The binder covers a surface of the Flavobacteriaceae ferrous iron transporter FeoA-like domain-containing protein that combines an exposed strand edge, a largely hydrophobic patch and a few charged side chains. All structures and binding effects here are computed rather than measured.

Target: MVMTLDQLPKSQPSVIKAINTENVPLKLIEIGCMAGNIVEVLQVAPLADPIYIKVNDSFMSIRRDLAEQIEVELI

Starting 72-residue minibinder: GRPRFRADLAVYDPRTGTLELLPDDPAAAKRVVRDLGFEVREDDGIVIVSIPKEATEPDVRPLMLALMEQGQ

This is the structural model for those sequences.
Amino acid sequence: MVMTLDQLPKSQPSVIKAINTENVPLKLIEIGCMAGNIVEVLQVAPLADPIYIKVNDSFMSIRRDLAEQIEVELI
Amino acid sequence: GRPRFRADLAVYDPRTGTLELLPDDPAAAKRVVRDLGFEVREDDGIVIVSIPKEATEPDVRPLMLALMEQGQ
């Protein structure tokens, strides 16, 4: 099942399938948000923004509209 | 409080002990981080916060969330 990262439930390890590179900071891709890598949502702030995630060995807090640009598939 | 800056991304790498912010106002972000007691520098608009080597991800997570919601 493919969805965007903002729809991913907490504690569900998933594979990044695609990223809309035109709408995301290059830094996000450089630190490992790229197709094939593993992502997991660890915490979602009360207003659903920001979203706190683990990608490989790094931890990130990202905006909800950025999470919408990242397609994931549950493992 | 009122927002002092907005960051689109905060990233923590435990291997290097660095926390990086991509803020809309790096000067404001540096002031907030210094007021919280952390060493901070800027490289090309990215604000880089030094995290003690003994810190772990659970220690850093509240800071990362707070900085994304900062302005308090």

In the binder's first strand, A10 and Y12 pair backbone to backbone with target S61 and F59, while L9 and V11 cover target L28, I31, M60 and I62. Binder E20 forms a salt bridge with target K27, and the binder's second helix lies across target Q43, P50 and Y52. Each mutant is made from the current lead, initially this design, and compared with it.

What V11I+E57Y+E69R produces is weaker predicted binding. The larger I11 adds contact with target K27, but in the helix Y57 loses the hydrogen bond to target Y52, and R69 leaves target P50. This mutant alone cannot apportion the loss.

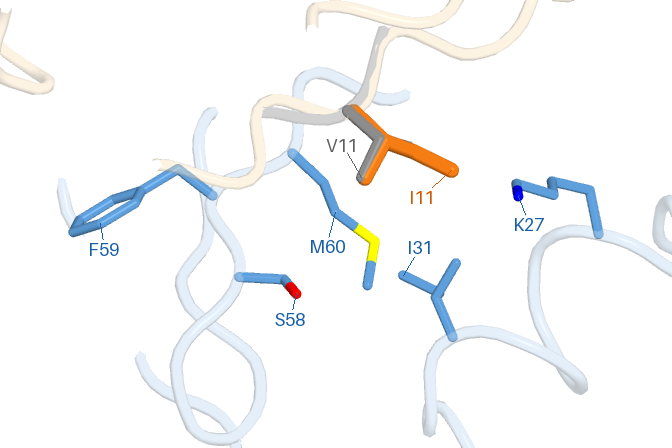
V11I is shown with target K27, I31 and M60, the old side chain gray, the new one orange and target residues blue. In every panel, a dashed line is a polar contact in that particular model; the text goes by what most predictions agree on, which may be fewer bonds.

The R61P swap reduces predicted affinity. Proline still touches target Y52 but cannot replace arginine's hydrogen bond to target Q43. Lacking a backbone NH, it may also distort the second helix.

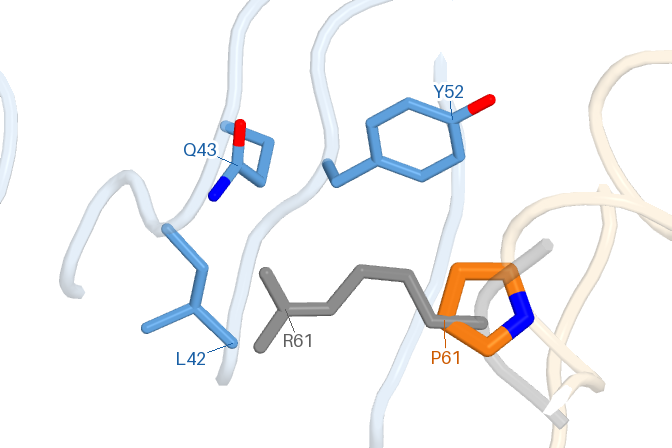
R61P is shown with target L42, Q43 and Y52.

E57Y alone seems to diminish modelled affinity. The ring rests against target L42 and F59, giving up glutamate's hydrogen bond to target Y52. Aromatic bulk apparently does not repay the loss of that polar contact.

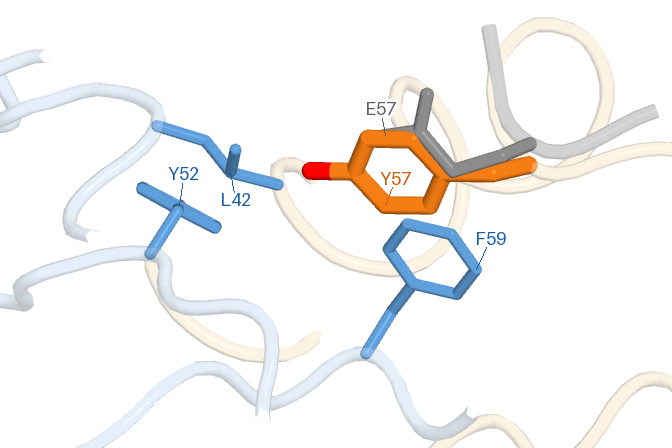
E57Y is shown with target L42, Y52 and F59.

In brief, the prediction for A7F+V11P+E20D is far worse. No reliable bound arrangement emerges, so explanations are tentative: proline may disrupt the pairing strand, and the shorter aspartate may fall short of target K27.

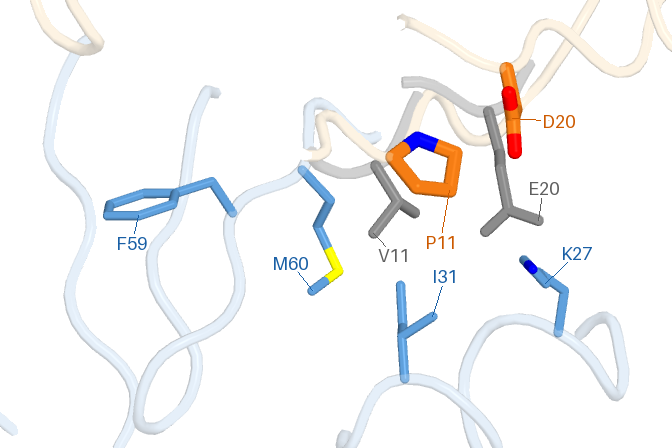
V11P and E20D are shown with target K27, I31 and M60.

For R6D, the predicted outcome is essentially unchanged affinity. In a binder loop, a positive charge close to target R63 gives way to a salt bridge with it. The contacts do not explain why this earns nothing, though exposed ion pairs often contribute little. The swap is not kept.

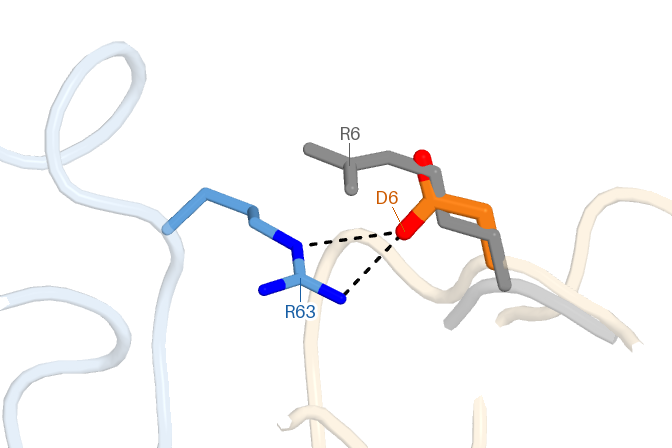
R6D is shown with target R63.

What A7D+E20Y+M68W yields is much weaker predicted binding, and the binder cannot be placed with confidence. Tyrosine removes the charge that paired with target K27, while tryptophan may be too bulky for methionine's place against target P50, S61, I62 and R63.

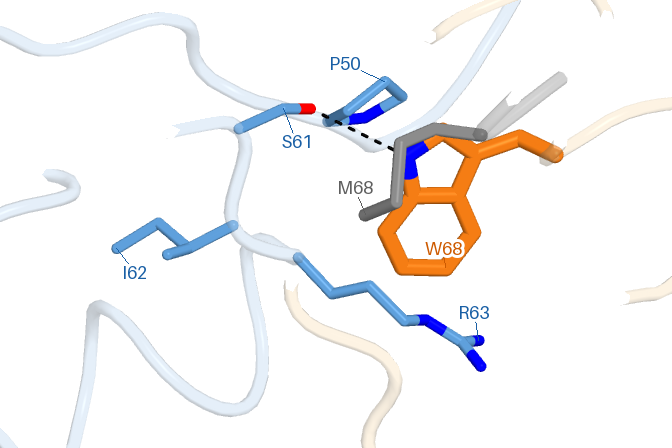
M68W is shown with target P50, S61, I62 and R63.

The R15A+E20T+M64R combination sharply reduces predicted affinity and leaves the complex uncertain. Loop residue R15 has no stable contact to lose. Likelier causes are removal of the E20 salt bridge and a long, charged side chain where M64 meets target Y52 and M60.

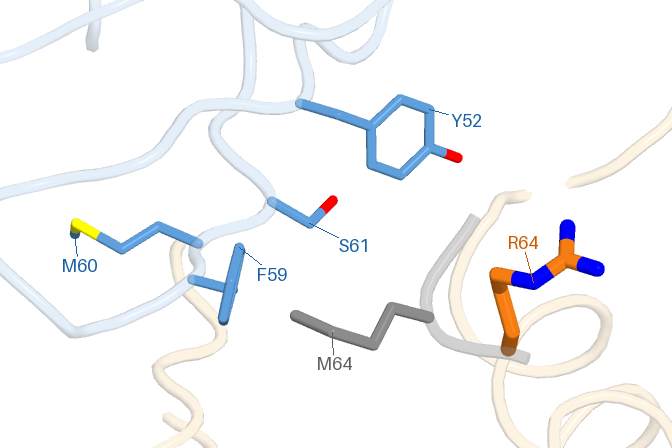
M64R is shown with target Y52, M60 and S61.

A7D alone appears to enhance computed affinity. This loop position trades a backbone hydrogen bond to target R63 for contact with target P25 and L66. Binder F5 and R6 now reach target D65, although L9 loses some packing. The benefit may come from the loop settling differently, and this mutant becomes the current lead.

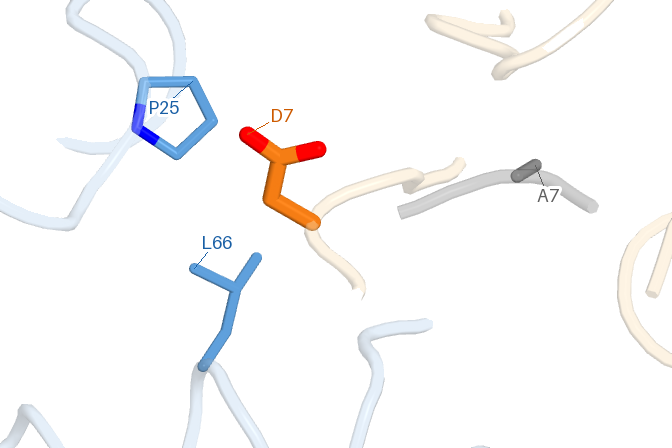
A7D is shown with target P25 and L66, the old binder laid onto the new pose.

In a word, the forecast for M64S+E69M+Q70N is worse. S64 gains a hydrogen bond to target S61 but leaves target M60, M69 settles against target P50, and N70 makes no lasting contact. The binder loop also loses its hold on target D65 and P25, which may outweigh the gains.

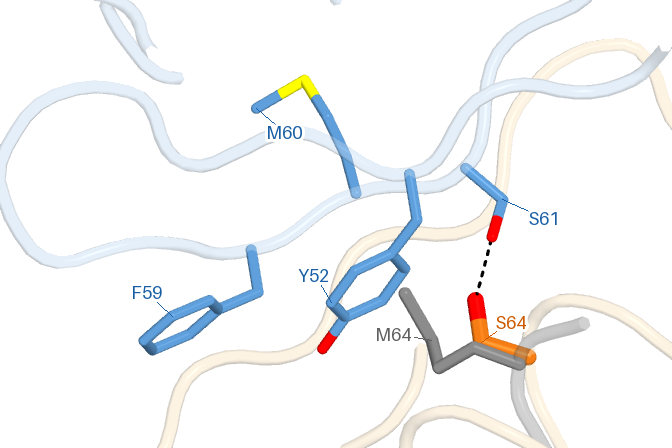
M64S is shown with target Y52, M60 and S61.

For E57N, the predicted outcome is a large loss of affinity. Asparagine touches target F59 but neither bonds to nor rests on target Y52. Since tyrosine also forfeits that bond, glutamate's reach and charge probably suit this site.

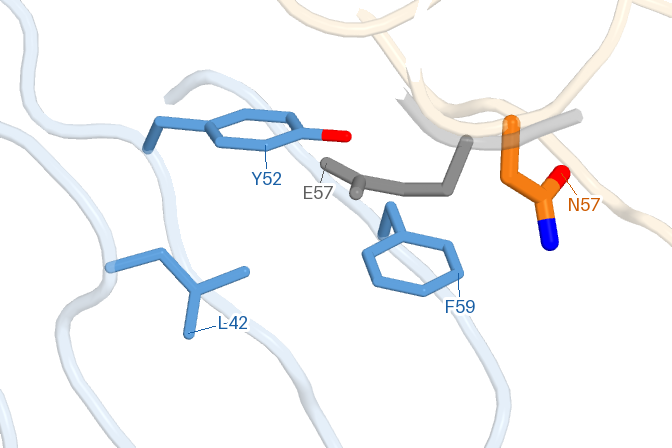
E57N is shown with target L42, Y52 and F59.

What D13E+L22I+M68E brings is much weaker expected binding, with no dependable model of the complex. The two strand swaps are chemically conservative. Suspicion therefore falls on M68E, which puts a charge at a closely packed helix position, but its effect is not isolated.

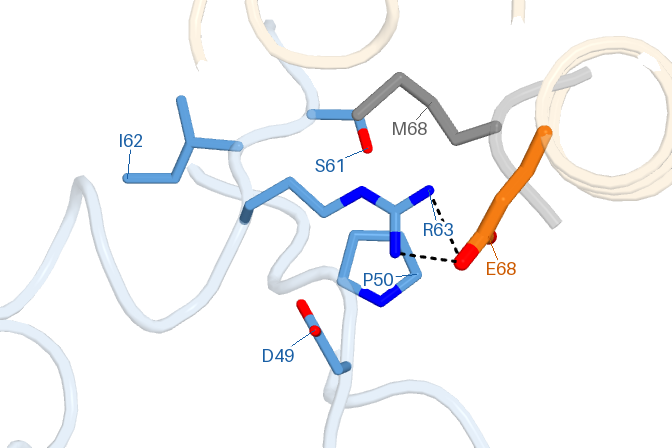
M68E is shown with target D49, P50, I62 and R63.

The L9Q+E20I+R61W combination greatly reduces predicted affinity, and no convincing placement is found. Glutamine makes a hydrophobic strand position polar, isoleucine cannot form a salt bridge with target K27, and tryptophan replaces the partner of target Q43. Any of these could contribute.

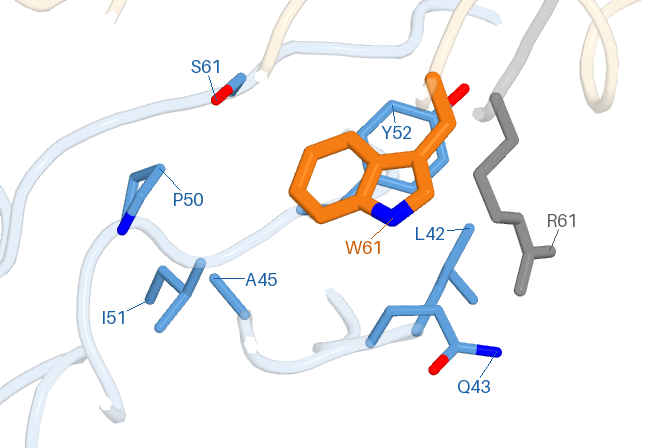
R61W is shown with target Q43, P50 and Y52.

M68I seems to diminish modelled affinity. Isoleucine keeps the backbone hydrogen bond to target R63 but no longer reaches target I62, and the binder loop sheds contacts with target D65 and P25. Methionine's longer, unbranched chain probably fits better.

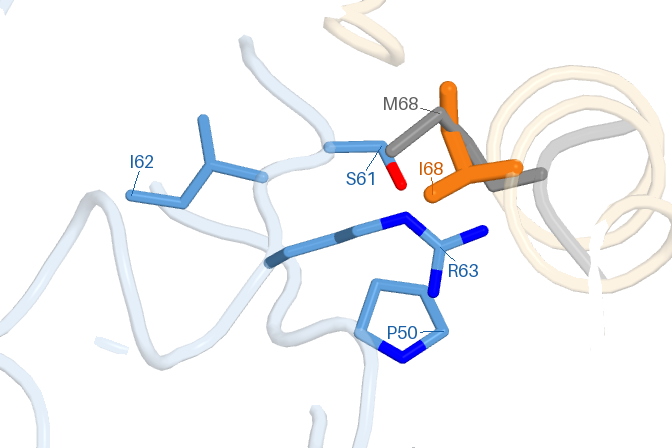
M68I is shown with target P50, S61, I62 and R63.

Summed up, D7F+A10L+R61Q is predicted to be far worse. The binder shifts on the target. L10 preserves the strand pairing, but F7 leaves target P25 and L66 and only grazes the surface, while Q61 loses the hydrogen bond to target Q43, as proline does at that position.

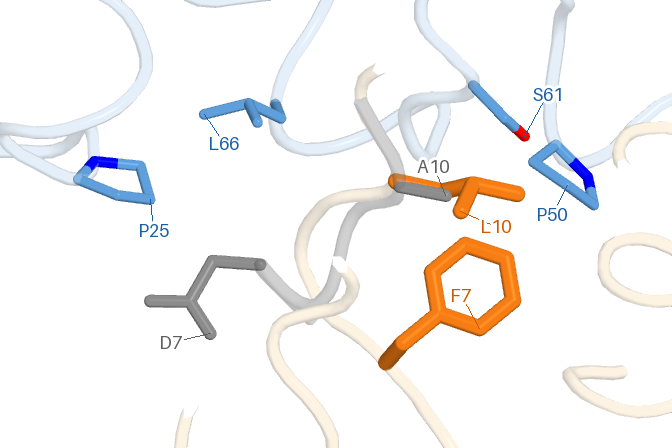
A10L and D7F are shown with target P25, P50, S61 and L66.

For D7A+S50P+M64S, the predicted outcome is a gain of affinity. The restored A7 recovers its backbone bond to target R63, and binder L9 regains target K27, M60 and I62. S64 exchanges methionine's packing for a hydrogen bond to target S61, a natural partner for a small hydroxyl side chain. Binder P50, in the fourth strand, has no stable target contact, so any effect is presumably indirect. M64S also occurs in an earlier losing mutant, and no single swap can take the credit. All three pass into the current lead.

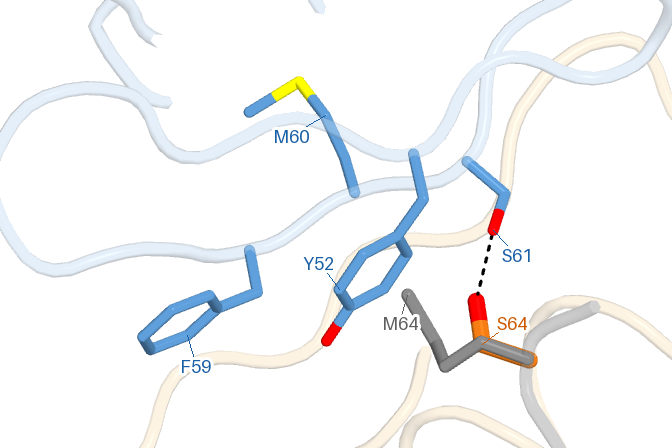
M64S is shown with target Y52, M60 and S61.

What P26A+E69M+Q70N produces is essentially unaltered predicted binding. Binder positions 26, in the first helix, and 70, in a loop, stay out of the interface, and M69 lies against target P50 as glutamate does. These swaps are not kept.

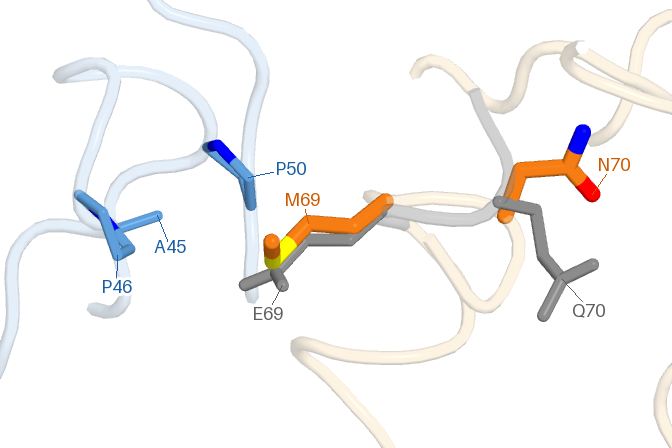
E69M and Q70N are shown with target A45, P46 and P50.

The best design overall is the D7A+S50P+M64S mutant. Because position 7 has reverted, it differs from the start only by S50P+M64S, yet it is predicted to bind far better, with a confidently modelled interface.

Final design: GRPRFRADLAVYDPRTGTLELLPDDPAAAKRVVRDLGFEVREDDGIVIVPIPKEATEPDVRPLSLALMEQGQ

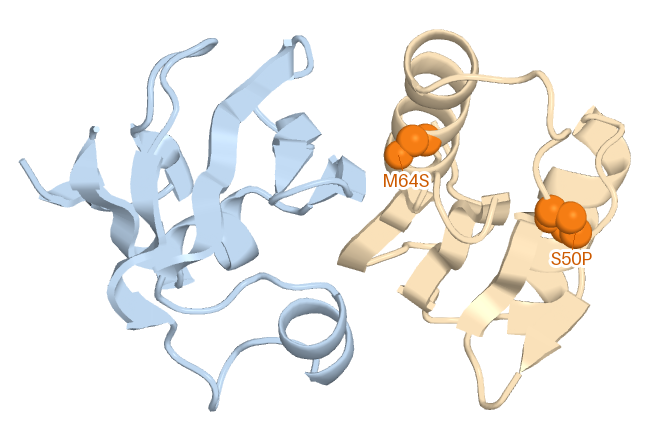
The final complex is shown with the target pale blue, the binder pale orange and side chains that differ from the start as orange spheres.

Against this target, the predictions favor a binder strand that pairs with target F59 and S61 through A10 and Y12, with hydrophobic L9 and V11 covering the adjacent patch. They also appear to favor acidic E20 opposite target K27, although it is never changed alone. On the helix, the clearest preferences are glutamate at 57 for target Y52, flexible, hydrophobic methionine at 68 for target I62, and a long hydrogen-bond donor, arginine, at 61 for target Q43. Small, polar S64 is favored in the company of binder A7 and P50, while binder positions 6 and 69 tolerate some change. The predictions argue against proline at the contact positions tried, against bulky or charged replacements at 64 and 68, and against trading a well-placed hydrogen bond for extra bulk.